User: The target is thiopurine S-methyltransferase from Gammaproteobacteria: MYQGENITLYCGDYFALDKSVLKSVSAVYDRAALVALAVDLRAKYAQHLYSIISNDCRVLLLTLNYPQSQISGPPFAVDEDEVVSLFSKGFKCQQLQCFDDIKNELKFLRAGVDFIEKATYCLHKTGA

The starting minibinder is: QTLEKKELPKDNKKIQELAKNIRTVKDIDKFAEAISEYLGMGPMALVLMTDKDGNKYLVIVPPKFLSN

Backbone model:
């Protein structure tokens, strides 16, 4: 089911988003936002996300993992252990998919990166 | 720390059609790509949020807000 025309566009600081403009958020799609953040902001991102979404919200999170020493970020490598560390308080975390996609990442391939693992997670805010 | 609300361009038929037909993750990606192109921006960090009434909030995060 789709619900076109009810889309609000924001450009700017994700951390400025709060419940004054959001209602009961029940679904989130994170495309390249977590992996774009410097390491010192990722825990803050997870805490903020928890604070602005409703109980039972499901988050679809896309991450990258690759040998960080072979290319600098952004985007940055965020592996499964880090995802669990960032979200285990307050979320049930499940990896839905994980595969190497280096063949489709020309920048990384040209830099000599051995692999770029793309992962998809479902994060479920379990309430209380 | 500025978050700017932007209007969807009413006279852009591609963007208007994509906005009306969001059903899957691929549709979201197509919509986000079209928005980024319209704004003259390269690939962007984005978060799409949907509330229980079906309202959608697309947040595009410029690079200056991705690090301290």
């Amino acid at each position: 089911m789709y619900q076109g025309e009810n889309i609000t566009l924001y450009c700017g600081d994700y951390f400025a988003l709060d419940k004054s403009v959001l209602k009961s958020v029940s679904a989130v799609y994170d495309r390249a936002a977590l992996v774009a953040l410097a390491v010192d902001l990722r825990a803050k991102y997870a805490q903020h996300l928890y604070s602005i979404i409703s109980n039972d919200c499901r988050v679809l999170l896309l991450t990258l993992n690759y040998p960080q020493s072979q290319i600098s970020g952004p985007p940055f490598a965020v592996d499964e252990d880090e995802v669990v560390s960032l979200f285990s308080k307050g979320f049930k975390c499940q990896q839905l998919q994980c595969f190497d996609d280096i063949k489709n990442e020309l920048k990384f391939l040209r830099a000599g990166v051995d692999f770029i693992e793309k992962a998809t997670y479902c994060l479920h805010k379990t309430g209380a | 720390q500025t978050l700017e609300k932007k209007e969807l361009p009413k006279d852009n038929k591609k963007i208007q059609e994509l906005a009306k037909n969001i059903r899957t993750v691929k549709d979201i990606d197509k919509f986000a790509e079209a928005i980024s192109e319209y704004l003259g921006m390269g690939p962007m960090a984005l978060v799409l949020m949907t509330d229980k009434d079906g309202n959608k909030y697309l947040v595009i995060v410029p690079p200056k807000f991705l690090s301290n």

Advisor: All structures and effects on binding here are computed, with none measured in an experiment.

User: What does F65Y do? The binder's loop residue Phe65 rests against target Gly12 and Asp13.

Advisor: Predicted affinity is essentially unchanged, so the starting design stays. Tyr65 meets the same two residues, suggesting that the added hydroxyl contributes little.

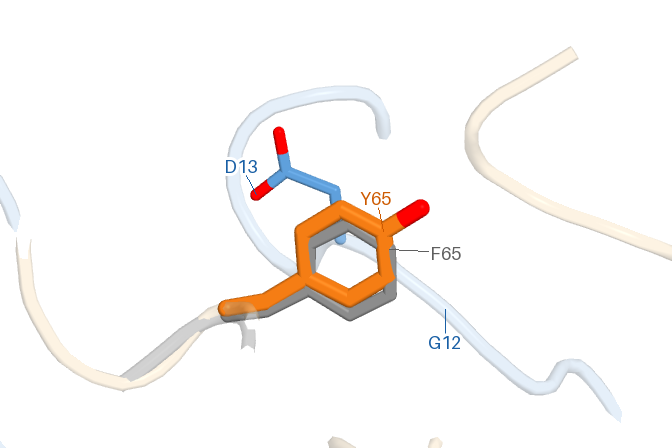
F65Y beside target Gly12 and Asp13, with the old side chain gray, the new one orange and target residues blue. Throughout, dashed lines are the polar contacts of just the one model drawn; a bond that most other predictions lack is treated as absent in the text.

User: And L3N + K52T? Binder Leu3, in the first strand, contacts target Tyr10, Gly12, Ala16 and Leu17. Binder Lys52, in a loop, touches target Ser24 and Ser26, sharing a backbone hydrogen bond with Ser24.

Advisor: This mutant ranks worse and is dropped. The binder sits differently, with Asn3 touching target Gly12 and bonding to Asp13's backbone, while Thr52 only grazes target Gln3. Lost hydrophobic packing may be responsible, but the edits are not separated.

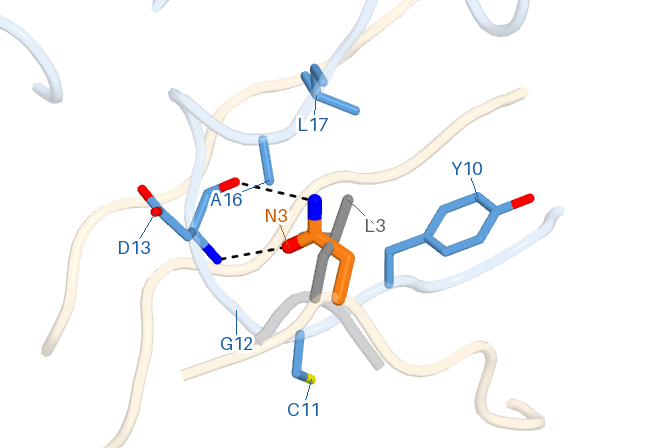
L3N with target Tyr10, Gly12, Asp13, Ala16 and Leu17.

User: What about L46Y + V61I? Binder Leu46, in the second strand, lies against target Arg31 and pairs with its backbone. Binder Val61, in a loop, just brushes target Gly12 and Tyr14.

Advisor: A predicted gain makes this the best design so far. Tyr46 keeps the old contacts and adds target Tyr29, while Ile61 settles against target Tyr14. The larger side chains probably fill the interface better, though either could be responsible. Binder Asp29 loses its salt bridge to target Arg31.

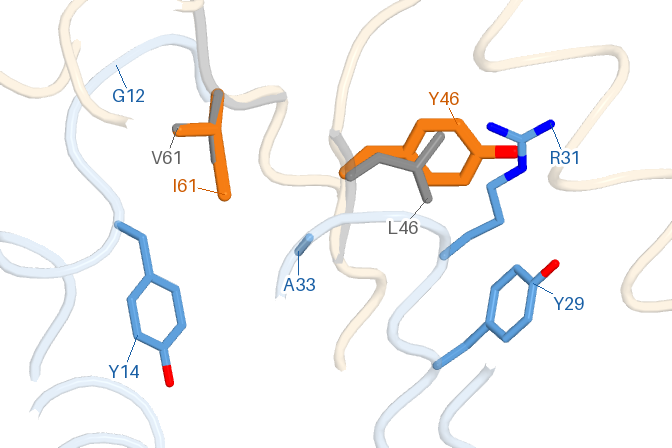
L46Y + V61I with target Tyr14, Tyr29 and Arg31.

User: How does Y46N + P62D fare? Binder Tyr46 touches target Tyr29 and Arg31, and the binder's loop residue Pro62 touches target Cys11 and Gly12.

Advisor: Predicted affinity falls sharply, and neither edit is kept. In a changed pose, Asn46 bonds to the backbone of target Tyr10 and Gly12, and Asp62 meets target Ala36. Replacing an aromatic ring and a rigid proline with small polar residues may undermine the original strand pairing.

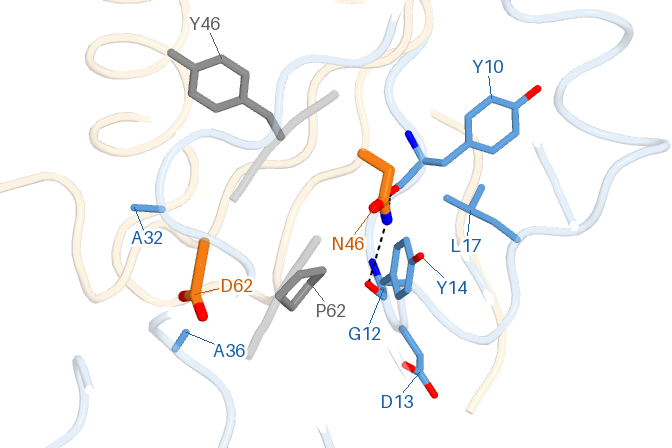
Y46N + P62D near target Tyr10, Gly12 and Ala36, with the old binder overlaid on the new pose.

User: What happens with A19E + F65Y? Binder Ala19, in the first helix, scarcely reaches target Ile7, and binder Phe65 lies on target Gly12 and Asp13.

Advisor: The modelled interface deteriorates, so the mutant is set aside. The binder shifts, with Glu19 against target Ile7 and Tyr65 reaching target Ala32, Ala36, Pro74 and Pro75. Since F65Y alone is neutral in the starting design, suspicion falls on placing a charge beside isoleucine, or on the combination.

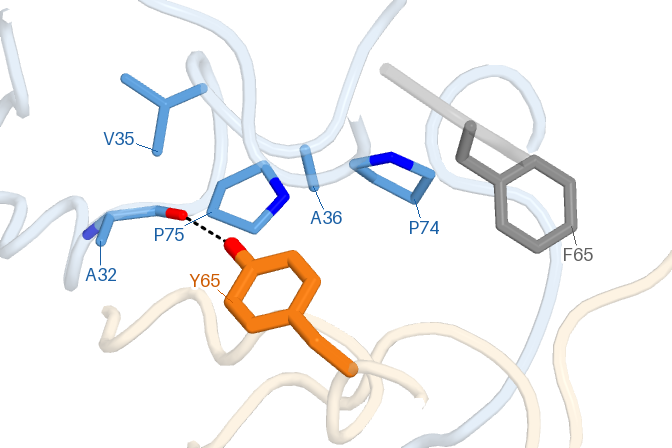
F65Y near target Ala32, Ala36, Pro74 and Pro75, with the old binder superimposed on the new pose.

User: And D29F + A45Y? Binder Asp29, in the second helix, touches and hydrogen-bonds to target Tyr29. Binder Ala45, in a loop, contacts target Ala33.

Advisor: The predicted loss is large, and both are discarded. The binder docks differently, with Phe29 against target Tyr29, Arg31, Leu60 and Leu62, and Tyr45 against target Leu9 and Cys11. One or both rings may be too bulky for the original arrangement.

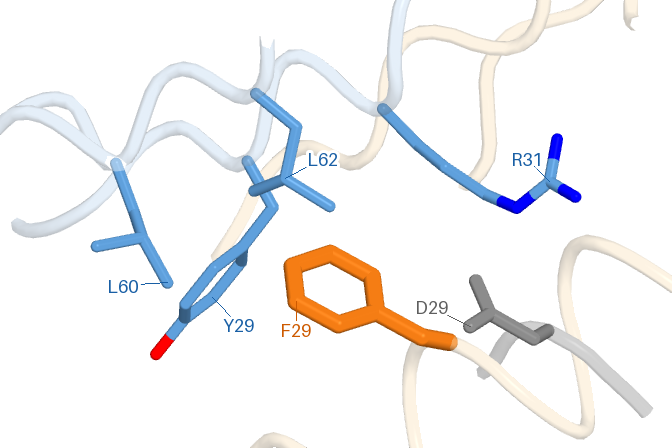
D29F among target Tyr29, Arg31, Leu60 and Leu62.

User: What does A45P do to that same contact with target Ala33?

Advisor: Predicted affinity rises, and this becomes the best design so far. Pro45 touches both Ala33 and Ala36 of the target. Its compact ring probably suits these small helical residues and may stiffen the loop leading into the binder's second strand.

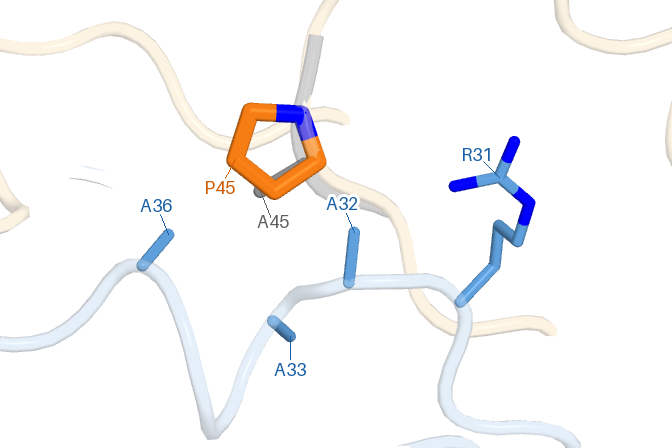
A45P beside target Ala32, Ala33 and Ala36.

User: How about E4H + L8K? Binder Glu4, in the first strand, pairs with the backbone of target Cys11. Binder Leu8, in a loop, leans on target Leu9.

Advisor: The pair is predicted to be severely damaging and is not kept. Neither new residue holds a steady target contact, and binder Lys6 loses its packing against target Leu9. This end of the binder seems to loosen, though the blame cannot be assigned to one edit.

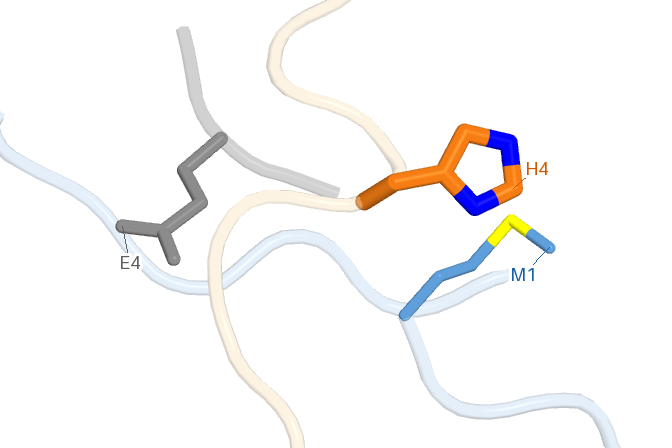
E4H with target Met1, the old binder laid over the new pose.

User: What about M49Y + Y57F? Binder Met49, in the second strand, sits among target Tyr14, Leu17, Leu22, Val25, Val28 and Ile52. Binder Tyr57, in the third, touches target Leu22.

Advisor: The mutant ranks about level, so the best design so far stands. Tyr49 keeps those neighbours and hydrogen-bonds to target Tyr14, while Phe57 contacts target Thr8, Val21 and Leu22. The hydrophobic pocket apparently has room for a ring, without a net benefit in this pair.

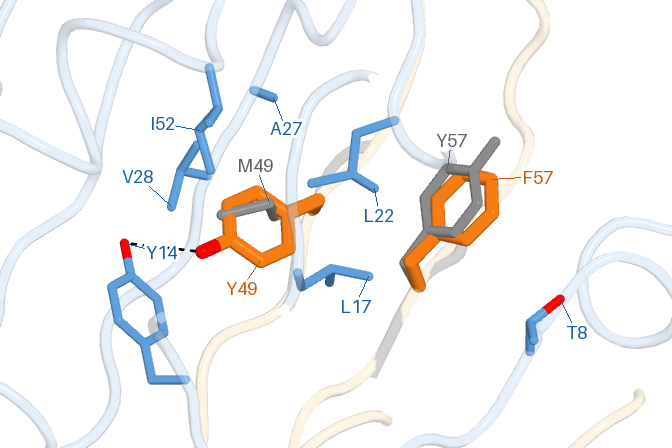
M49Y + Y57F with target Thr8, Tyr14, Leu17, Leu22, Val28 and Ile52.

User: And L3H alone? Binder Leu3 still covers target Tyr10, Gly12, Ala16 and Leu17.

Advisor: Predicted affinity falls steeply, so leucine stays. His3 touches the same residues, so its contacts alone do not explain the drop. A polar ring may suit this largely nonpolar patch poorly, and some packing disappears elsewhere, including binder Met49 against target Leu17.

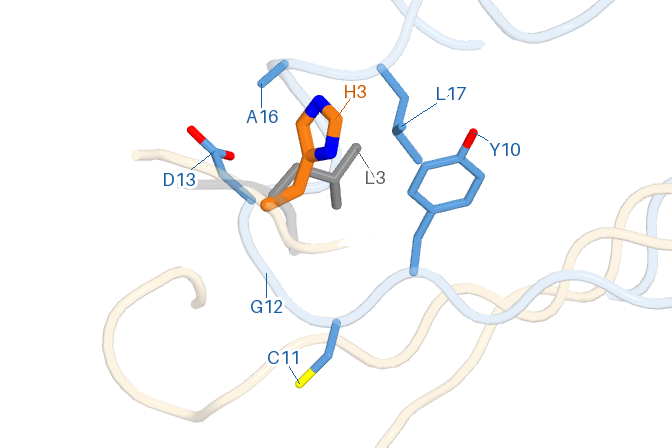
L3H against target Tyr10, Gly12, Ala16 and Leu17.

User: What does E4Q do, given binder Glu4's backbone bond to target Cys11?

Advisor: It is predicted to be tolerated, without a gain, and is not carried forward. Gln4 makes the same backbone bond, which suggests that the negative charge is dispensable.

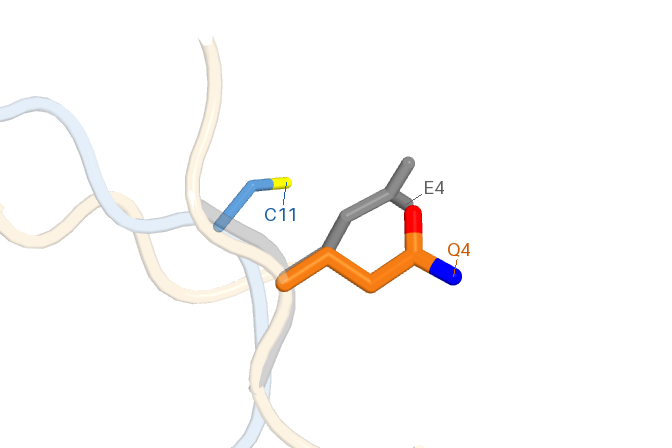
E4Q beside target Cys11.

User: How does K5E + T50S compare? Binder Lys5, in the first strand, lies along target Thr8 and Tyr10. Binder Thr50, in the second, pairs with the backbone of target Ser26 and Ala27.

Advisor: Predicted affinity holds steady, and neither edit is adopted. Glu5 keeps the packing and Ser50 the backbone pairing, although an additional bond to target Ser26 goes. Neither lysine's charge nor threonine's methyl group appears essential.

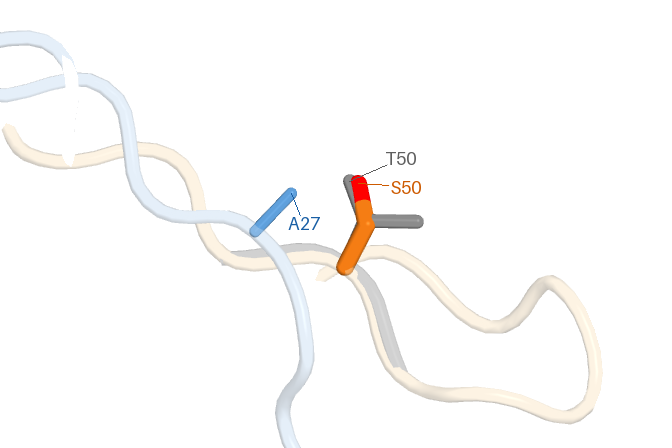
T50S next to target Ala27.

User: And L48F + I60L? Binder Leu48, in the second strand, pairs with the backbone of target Tyr29. Binder Ile60, in the third, does so with target Tyr10 and Gly12.

Advisor: The modelled interface improves, making this the best design so far. The backbone bonds persist, while Phe48 adds packing against target Tyr29 and binder Leu60 against target Cys11. Better side-chain fit over the paired strands is a plausible reason, though each edit's share is unknown.

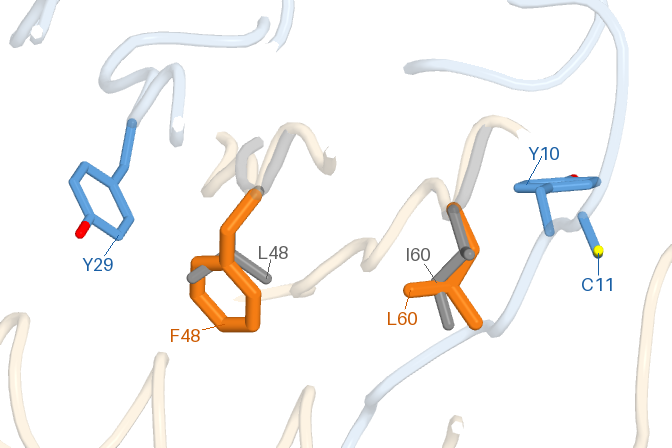
L48F + I60L with target Tyr10, Cys11 and Tyr29.

User: What happens with E4K + V47I? Binder Glu4 bonds to target Cys11 through the backbone, and binder Val47, in the second strand, touches target Tyr14.

Advisor: There is no clear predicted gain or loss, so both are left out. Lys4 retains the bond despite the reversed charge, as expected for a main-chain interaction. Ile47 also reaches target Ala33 and Tyr45, without evident benefit.

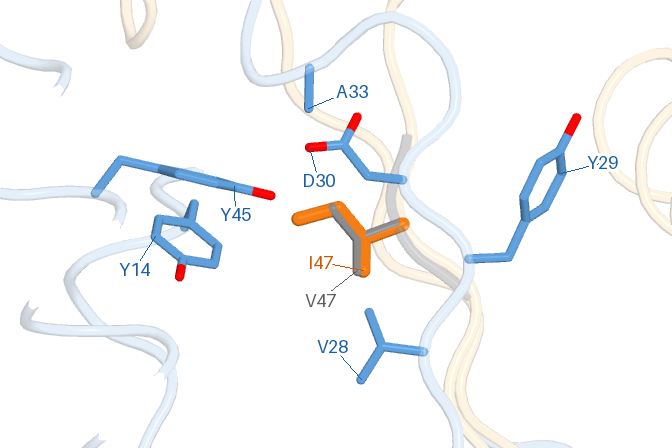
V47I among target Tyr14, Ala33 and Tyr45.

User: What about Y46E + F48V? Both binder rings lie against target Tyr29, and their backbones pair with target Arg31 and Tyr29 respectively.

Advisor: This mutant ranks far worse and is dropped. The pose changes, with Glu46 and Val48 pairing instead with target Tyr10 and Thr8. Large hydrophobic side chains here probably help hold this binder strand beside its original partner.

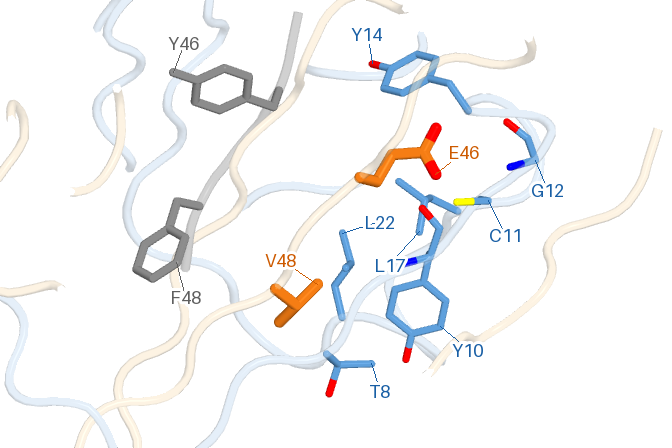
Y46E + F48V near target Thr8, Tyr10 and Leu17, with the old binder overlaid on the new pose.

User: And I28V + F65Y? Binder Ile28, in the second helix, contacts target Tyr29, while binder Phe65 rests on target Gly12 and Asp13.

Advisor: Predicted affinity is about the same, and the best design so far is retained. Both new residues keep the old contacts, so a methyl group fewer and a hydroxyl more seem to matter little here.

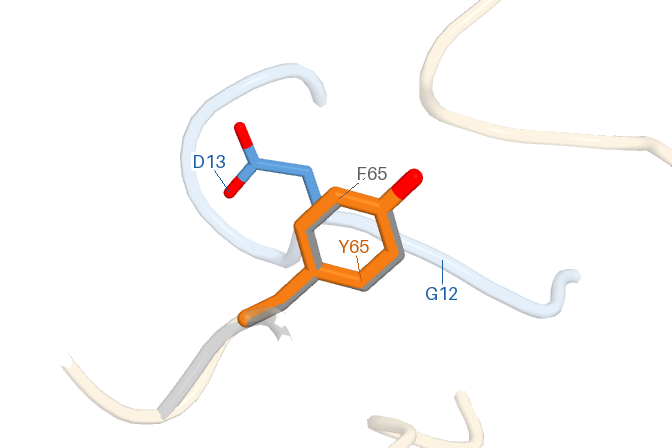
F65Y alongside target Gly12 and Asp13.

User: Which design is best overall?

Advisor: The one carrying A45P + L46Y + L48F + I60L + V61I, which ranks far better than the start and has a confidently predicted interface: QTLEKKELPKDNKKIQELAKNIRTVKDIDKFAEAISEYLGMGPMPYVFMTDKDGNKYLVLIPPKFLSN

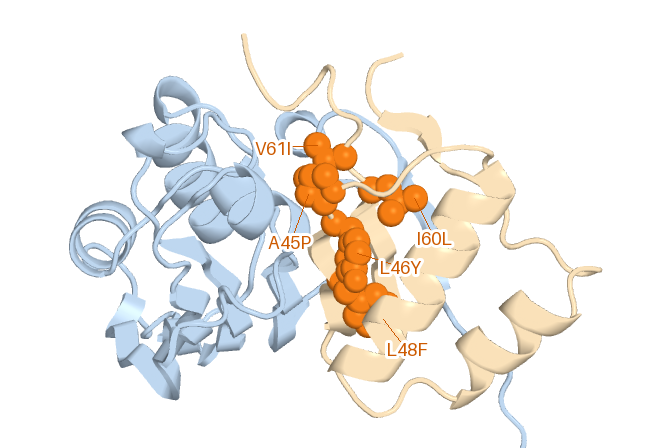
The whole final complex, with the target pale blue, the binder pale orange and side chains that differ from the start as orange spheres.

User: What does this target want from a binder?

Advisor: The predictions favor backbone pairing supported by hydrophobic packing. The binder's first and third strands run along the target stretch from Asn6 to Asp13, and its second strand along target Ser26 to Arg31.

On the binder, they favor leucine at position 3 against target Tyr10, Ala16 and Leu17, proline at 45 against target Ala33 and Ala36, and methionine or tyrosine at 49 near target Leu22 and Val28. Aromatic rings at 46 and 48 cover target Tyr29, while leucine at 60 and isoleucine at 61 meet target Cys11 and Tyr14, although these predicted gains come from paired edits. Binder positions 4, 5, 28, 47, 50, 57 and 65 accept some variation.

The clearest thing to avoid is histidine at binder position 3. Paired edits also argue against asparagine there, small or charged polar residues at 46, charges at 8, 19 or 62, and bulky rings at 29 and 45 together. Extra contacts alone do not ensure a predicted gain, and every mutant that moves the binder into a different pose ranks worse.